A protein surface that mixes greasy and charged side chains poses a chemical problem: a binder has to cover the hydrocarbon while leaving the polar groups with water or a suitable partner. The site considered here had that mixture, spread over helix and strand. It belonged to a putative Se/S carrier protein-like domain-containing protein from Treponema, and the sequence used may be one domain of it.

Target sequence: MNNEYLITFHTHFQALTCMRILEKNGLVKNGSVVIKLIPVPREVSSSCGTAVRLNLKKDIVFDKNYFNEIERDEFFKLGEDGKYIPV

Starting binder, a helical minibinder of 93 residues: SEREHRRLVRAVLARARRELGEAAERNPRAVSFLVRVFVGMMVLVPPEERTRAALDDLLADAWRYYEQAYDVEVIPGLYLRIRAVARRVAREQ

A model of the two together, with the target as the first chain:
């Protein structure tokens, strides 16, 4: 809702691989970050129709550098107006 | 190539629909998702890394994530039937 990010991909395989890697992360295992595969939101342009949504607890900071080794397309943050903004 | 990828998706989808019949008709999004994941593996992963165990693990994770994502009634046996199609296609390659 208020600390939500989206990752897009070029292929469904990349999206799945991202999920598999993220599930091993301690913050995901302990529930501080909730991850979910979702259909790409209508307002977001993507060649692959599947994305990963991340919901972070209020005090958790999103770190793009964690994803340097994960093949993906773009990152978005859900803004206060309900629109996804590239980050 | 992207053209080759799309062609393979269409071919495997058509095969899955033929072999699964009514189950595929009732679950078109689940079949499409798993087929696209499978084809991604076949196109992007080197042959020596595409073991039966790796295929089985990939499809199991994909199915689990799909079920969590789409709050849908799971038809018993659908996953296993899709996996059987994928295994046959993989052997033919």
């Amino acid at each position: 809702m208020n600390n939500e990010y989206l990752i897009t991909f070029h292929t469904h395989f990349q999206a799945l691989t991202c999920m598999r890697i993220l599930e091993k992360n301690g913050l995901v295992k302990n529930g501080s970050v909730v991850i979910k595969l979702i259909p790409v939101p209508r307002e977001v342009s993507s060649s692959c129709g599947t994305a990963v949504r991340l919901n972070l607890k209020k005090d958790i900071v999103f770190d793009k550098n964690y994803f340097n080794e994960i093949e993906r397309d773009e990152f978005f943050k859900l803004g206060e107006d309900g629109k996804y903004i590239p980050v | 190539s992207e053209r080759e990828h799309r062609r393979l998706v269409r071919a495997v989808l058509a095969r899955a629909r033929r072999e699964l019949g009514e189950a595929a008709e009732r679950n078109p999004r689940a079949v499409s998702f798993l087929v696209r994941v499978f084809v991604g593996m076949m196109v992007l992963v080197p042959p020596e890394e595409r073991t039966r165990a790796a295929l089985d693990d990939l499809l199991a994770d994909a199915w689990r994530y799909y079920e969590q994502a789409y709050d849908v009634e799971v038809i018993p046996g659908l996953y296993l039937r899709i996996r059987a199609v994928a295994r046959r296609v993989a052997r033919e390659q």

All structures and binding verdicts here were computed, and none was measured in an experiment.

The target offered His12, Phe13, Leu16, Met19, Arg20 and Glu23 from its helical portion, and Lys36, Leu37, Pro39 and Thr50 from its strands. The starting binder met it mainly with helix 3, over His12 and Phe13, and helix 4, which reached across Leu16 to Arg20, Glu23 and Leu37. Each design was built on the best so far, the incumbent, and its swaps were carried forward only if it improved on that incumbent.

F33W was predicted to bind far worse than the starting binder. Phe33, in helix 3, had rested against the target's His12 and Leu37. Tryptophan kept both and added a hydrogen bond to the target's Thr50, but the binder shifted. Its Glu2 reached the target's Thr11 and Phe13, while its Leu58 and Ala62 lost their nonpolar contacts. The larger ring apparently gained a local bond at the expense of the overall fit.

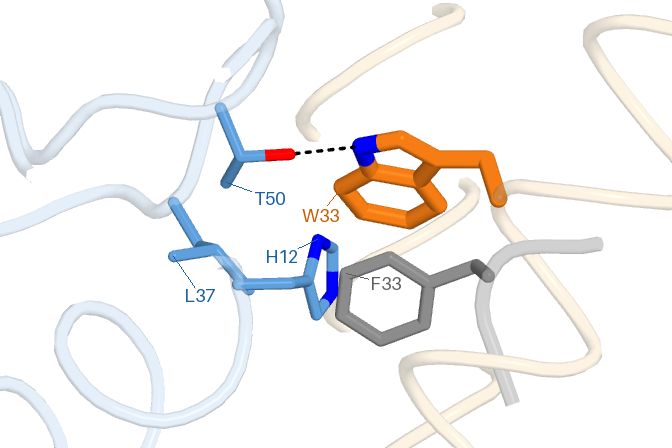
F33W beside the target's His12, Leu37 and Thr50, with the old side chain gray, the new one orange and target residues blue. Throughout, dashed lines are the polar contacts of just the one model drawn; a bond that most other predictions lack is treated as absent in the text.

G40W+A62Y+R64Y came out far behind in the prediction, with no reliable placement on the target. In the binder, Gly40 of helix 3 had only grazed the target's Phe13, while Ala62 and Arg64 of helix 4 had touched Leu16 and formed a salt bridge with Glu23, respectively. Crowding by the new rings or the lost charge could have been responsible.

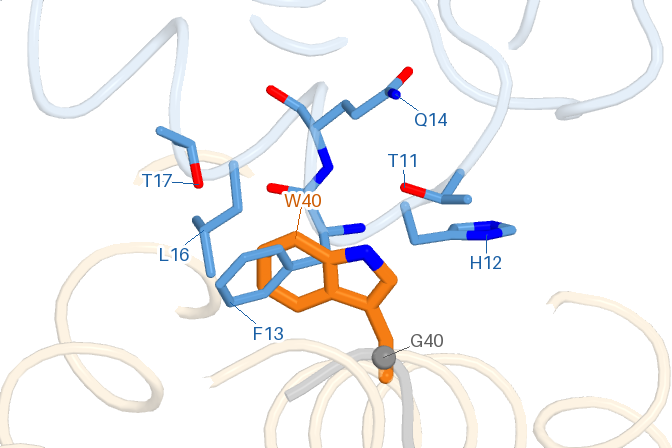
G40W laid onto the earlier pose, among target residues including His12, Phe13 and Leu16.

With L58F+A69V+Y70E, the modelled interface deteriorated sharply and the binder's position became uncertain. Leu58 and Ala69 of helix 4 had covered the target's Phe13, Leu16 and Leu37, and Tyr70, in the following loop, had lain against its Pro39. Two side chains grew and a ring gave way to a charge, so no single swap could be blamed.

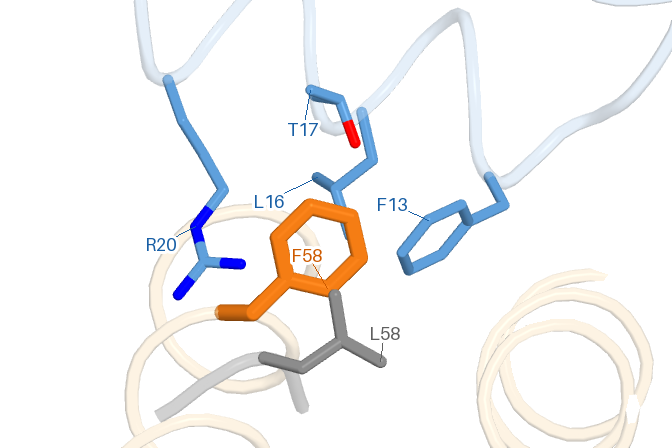
L58F laid onto the earlier pose, with the target's Phe13, Leu16, Thr17 and Arg20.

M41W was predicted to bind better and became the incumbent. Methionine and tryptophan at this helix 3 position both leaned on the target's Phe13. Since the partner was unchanged, the gain plausibly came from the quality of the contact: a broad, rigid indole can cover more of a phenyl ring than a thin, flexible chain can.

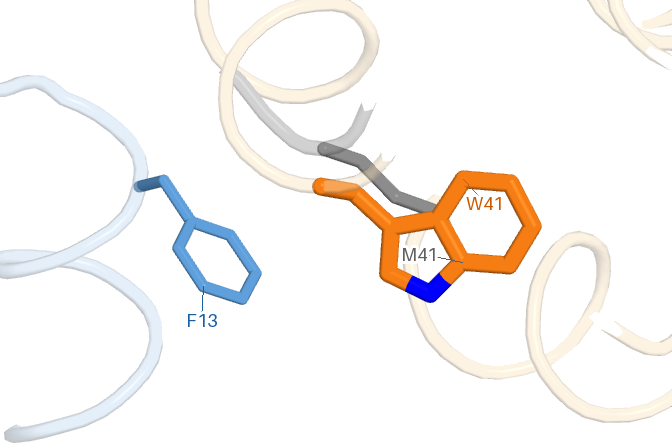
M41W next to the target's Phe13.

V37S+Y66F+V72E came out ahead in the prediction and was carried forward together with Trp41. In helix 3, Val37 had made a nonpolar contact with the target's His12, whereas serine hydrogen-bonded to it. The binder's Phe33 gained a backbone hydrogen bond to His12 and a contact with the target's Leu16, which the binder's Leu58 let go. Binder positions 66 and 72 had no persistent target contact before or after, but could not be excluded as contributors.

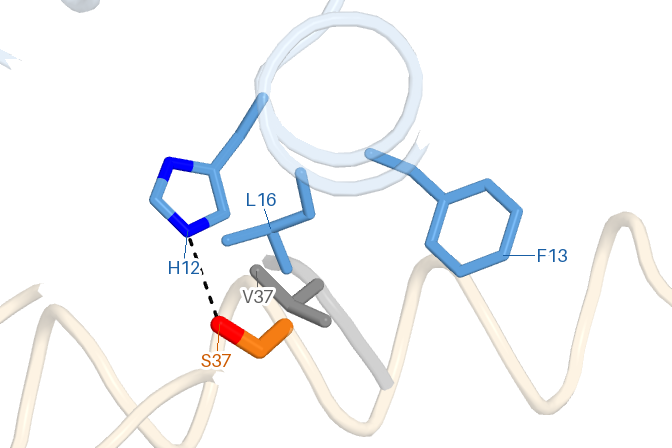
V37S with the target's His12, Phe13 and Leu16.

Q68E was far less likely to bind, by the model, which found no dependable arrangement for the pair. Gln68, in helix 4, had hydrogen-bonded through its backbone to the target's Lys36. Glutamate has the same backbone, so that contact did not explain the result.

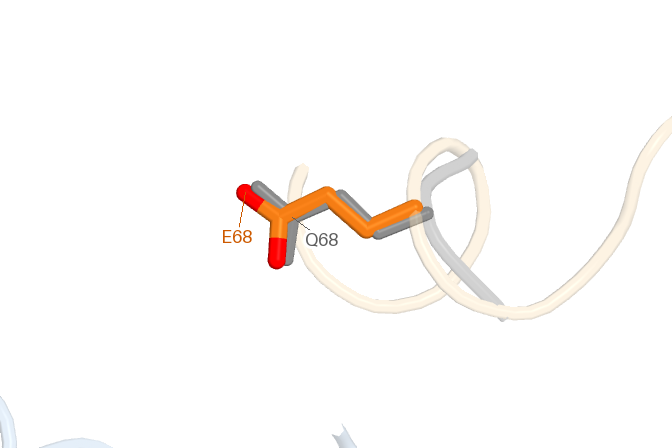
Q68E laid onto the earlier pose, with no target residue close enough to be drawn.

For F33D+W41L+Y70F, the modelled interaction got much weaker and the docking was unresolved. The binder's Phe33 had contacted the target's His12, Leu16 and Leu37, its Trp41 had covered Phe13, and its Tyr70 had met Pro39. Putting a carboxylate beside leucines and shrinking the indole were both plausible costs, though they could not be separated from the loss of the tyrosine hydroxyl.

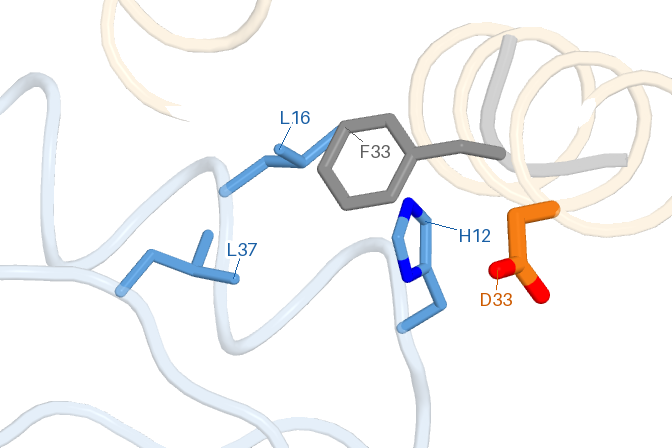
F33D laid onto the earlier pose, with the target's His12, Leu16 and Leu37.

E2R+L8R+S37V left predicted binding about level, so the incumbent stayed. The helix 1 positions, 2 and 8, had no lasting target contact in either form. Restoring Val37 exchanged the hydrogen bond to the target's His12 for a nonpolar contact. The binder's Phe33 lost its backbone bond and its hold on the target's Leu16, which the binder's Leu58 regained. Both arrangements seemed workable, a caution against crediting serine alone for the earlier gain.

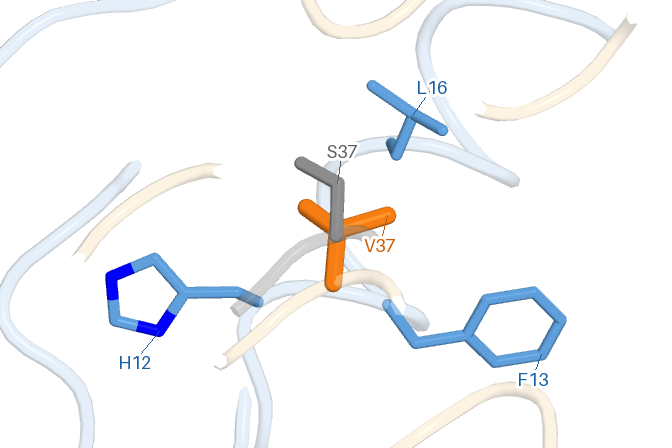
S37V with the target's His12, Phe13 and Leu16.

L44V was predicted to bind worse. Leu44, in helix 3, had touched the target's Phe13, and valine touched both Phe13 and Leu16, but in a different binding pose. The shorter, β-branched side chain may have failed to support the earlier seating, and an additional neighbour did not make up for that.

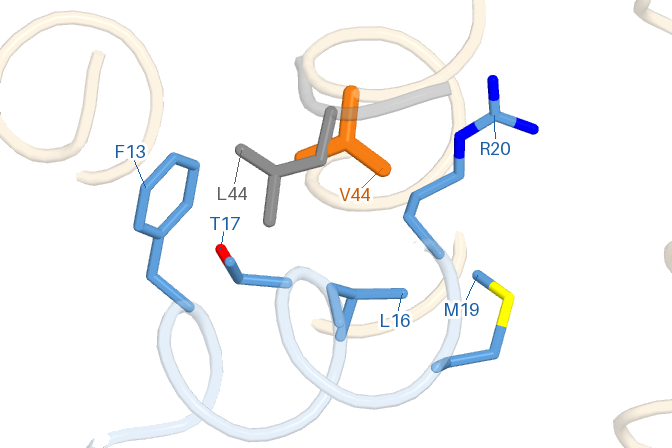
L44V with the old binder laid onto the new pose, near target residues including Phe13, Leu16 and Arg20.

Y65K fell far behind in the prediction and could not be placed with confidence. From helix 4, Tyr65 had spread over the target's Leu16, Met19, Arg20, Glu23 and Leu37, and hydrogen-bonded to Glu23. Lysine could in principle pair with that glutamate, but its narrow chain probably could not replace the flat surface of the ring.

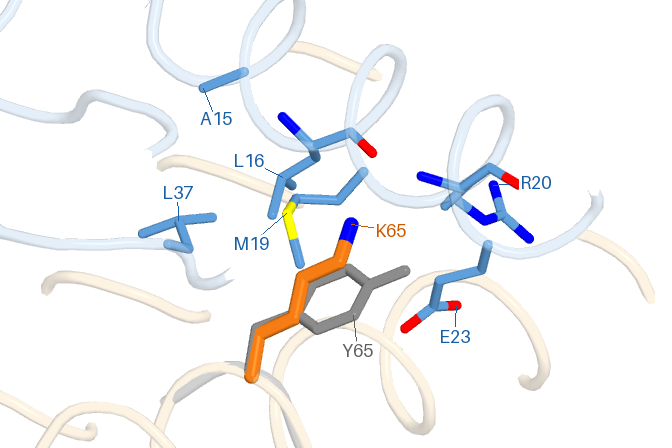
Y65K laid onto the earlier pose, with target residues including Leu16, Met19, Glu23 and Leu37.

G40K+L44I+L58Y made binding much less likely, by the model, and left the complex poorly defined. All three binder positions had bordered the target's Phe13, Gly40 only faintly, and Leu58 had also touched its Arg20. Added charge, altered branching and extra bulk arrived around one ring together, and any of them might have spoiled the fit.

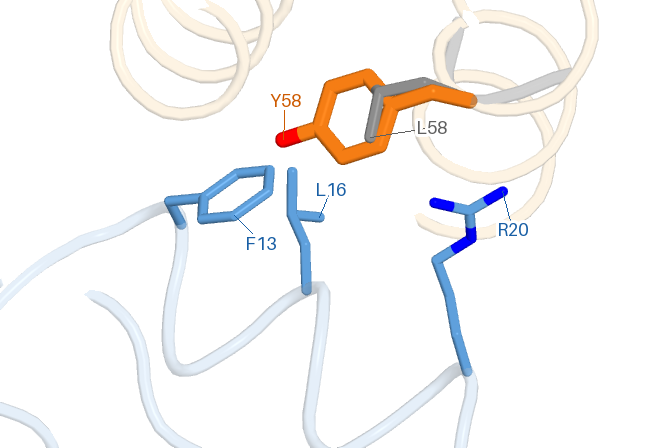
L58Y laid onto the earlier pose, with the target's Phe13, Leu16 and Arg20.

With A62V, the modelled interaction became far weaker. Ala62, in helix 4, had sat against the target's Leu16, yet the larger valine kept no consistent target contact. The binder moved, its Phe33 losing Leu16 and the backbone bond to His12, and its Leu58 losing the target's Arg20. This suggested a space too tight for even two extra methyl groups.

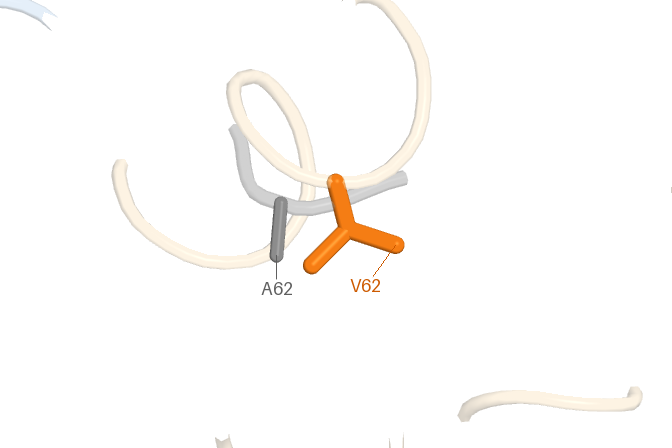
A62V with the old binder laid onto the new pose and no target residue close enough to be drawn.

R36Y+L58F+A62R was predicted to bind far worse, and no trustworthy complex emerged. Arg36, in helix 3, had lain along the target's His12 and hydrogen-bonded to it, while the binder's Leu58 had met Phe13 and Arg20 and its Ala62 had met Leu16. A long, charged arginine in the alanine's small space was a reasonable suspect, but its effect was not isolated.

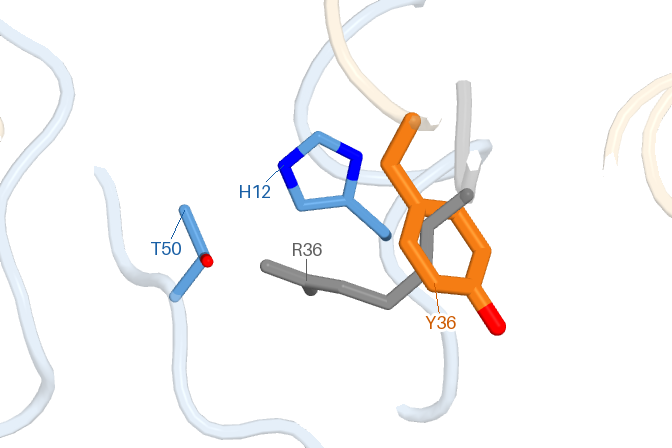
R36Y near the target's His12 and Thr50.

V31I+A69L+I82L made no appreciable difference in the prediction and was not kept. Binder positions 31 and 82, in helices 3 and 5, stayed out of regular target contact. Leu69 extended alanine's contact with the target's Leu37 to Ile38 and Pro39. However, the binder's Phe33 lost both target leucines, its Gln68 lost the bond to Lys36, and its Asp61 approached the target's like-charged Glu23, although its Leu58 regained Leu16. Gains and losses may have cancelled.

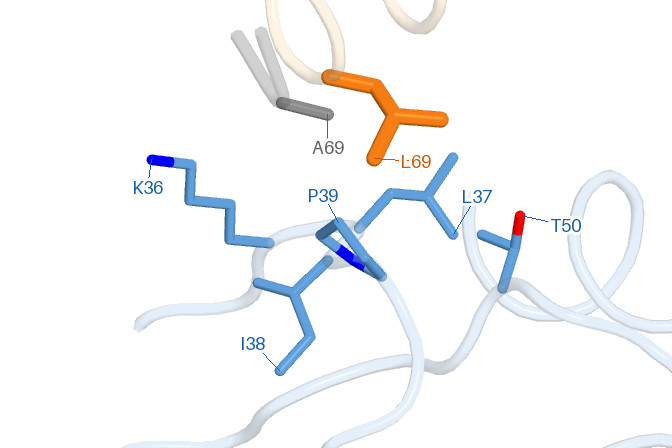
A69L beside target residues including Leu37, Ile38 and Pro39.

Under A62F, the modelled interface deteriorated greatly, with no credible docking. The binder's small methyl group against the target's Leu16 had been replaced by a whole benzyl group. As with valine, matching grease to grease apparently did not help where there was no room.

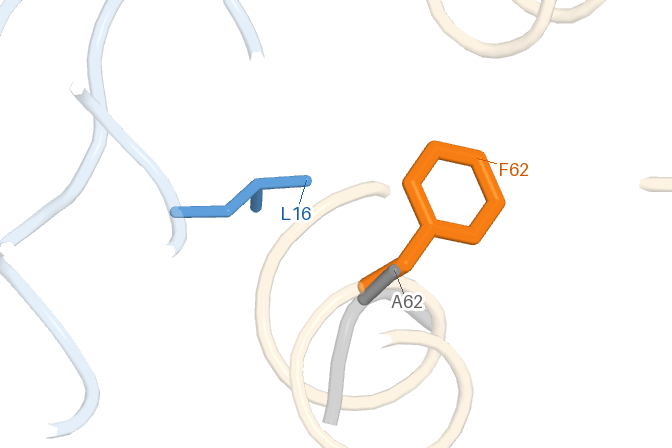
A62F next to the target's Leu16.

R36T came out behind in the prediction. Threonine still touched the target's His12 but lacked arginine's hydrogen bond, and the bonds from the binder's Ser37 and Phe33 backbone to that histidine disappeared too. Phe33 again ceded the target's Leu16 to Leu58, and the binder's Tyr70 gained a hydrogen bond to the target's Thr50. The long arginine may have helped organize the polar contacts around His12.

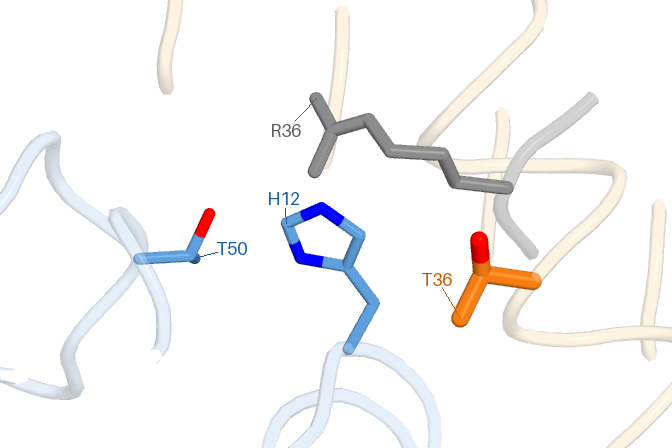
R36T near the target's His12 and Thr50.

F33Y was far less likely to bind, by the model, and its orientation on the target was uncertain. The binder's phenylalanine had nestled among the target's His12, Leu16 and Leu37. Tyrosine added only a hydroxyl, so, taken with tryptophan, it pointed to a site intolerant of extra size or polarity on the ring.

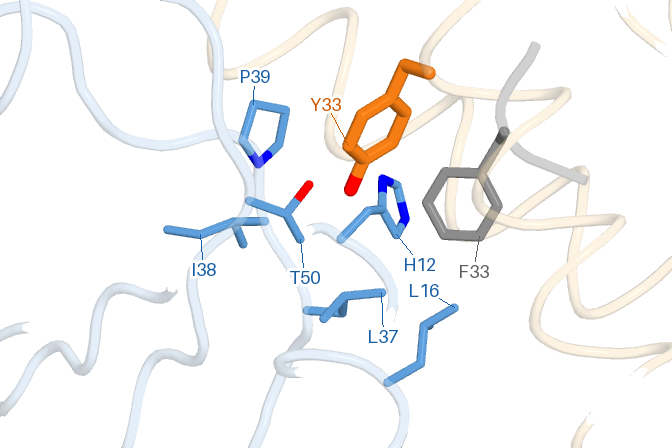
F33Y among target residues including His12, Leu16, Leu37 and Thr50.

D61E was predicted to bind far worse, with no well-defined complex. Asp61, in helix 4, had formed a salt bridge with the target's Arg20. Glutamate kept the charge but carried it one methylene farther out, which suggested that reach mattered as well as sign.

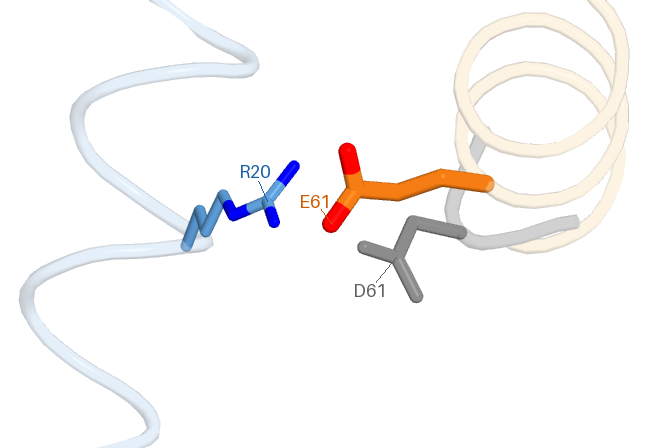
D61E next to the target's Arg20.

With Y65S, the modelled interaction weakened drastically and the binder found no secure position. Serine retained a hydroxyl, but was presumably too short to reach the target's Glu23 or cover its Leu16, Met19 and Leu37 as the binder's tyrosine had. Neither charge nor a hydroxyl alone had stood in for tyrosine.

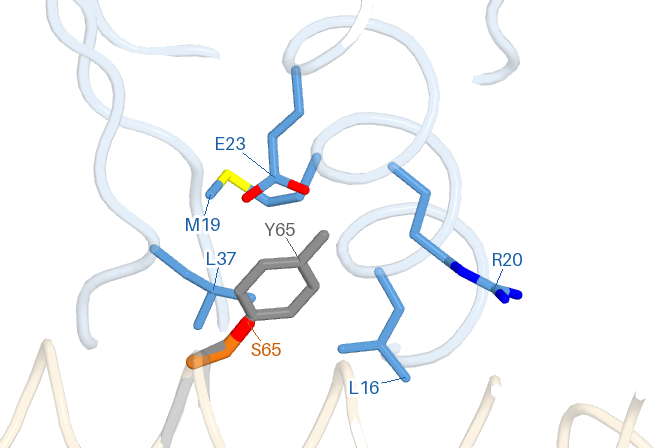
Y65S laid onto the earlier pose, with the target's Leu16, Met19, Arg20, Glu23 and Leu37.

The best design overall carried V37S+M41W+Y66F+V72E. It was predicted to bind far better than the starting binder, and its interface was modelled with confidence.

Its sequence: SEREHRRLVRAVLARARRELGEAAERNPRAVSFLVRSFVGWMVLVPPEERTRAALDDLLADAWRYFEQAYDEEVIPGLYLRIRAVARRVAREQ

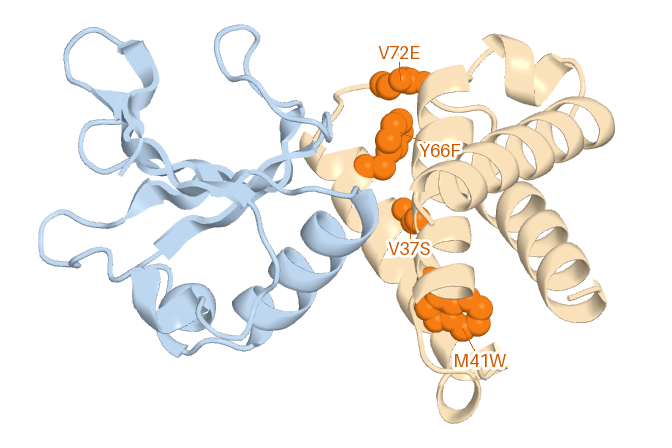
The whole final complex, with the target pale blue, the binder pale orange and side chains that differ from the start as orange spheres.

For this target, the predictions favored closely fitted nonpolar side chains, flanked by well-placed polar ones. On the binder, that meant phenylalanine at 33 against the target's His12 and leucines, tryptophan at 41 and leucine at 44 against Phe13, a small alanine at 62 over Leu16, and tyrosine at 65 spanning the patch from Leu37 to Glu23. Among polar binder residues, they favored arginine at 36 beside the target's His12, the short aspartate at 61 opposite Arg20, and glutamine over glutamate at 68. Binder position 37 appeared to accept serine or valine, and 69 alanine or leucine. The binder's Gly40, Leu58, Arg64 and Tyr70 were changed only in combinations, so the case for keeping them was less direct.

The predictions argued against enlarging binder positions 33 or 62, shortening 36 or 44, removing the ring at 65 and lengthening the acid at 61. New contacts brought no predicted benefit when they came with a displaced binder.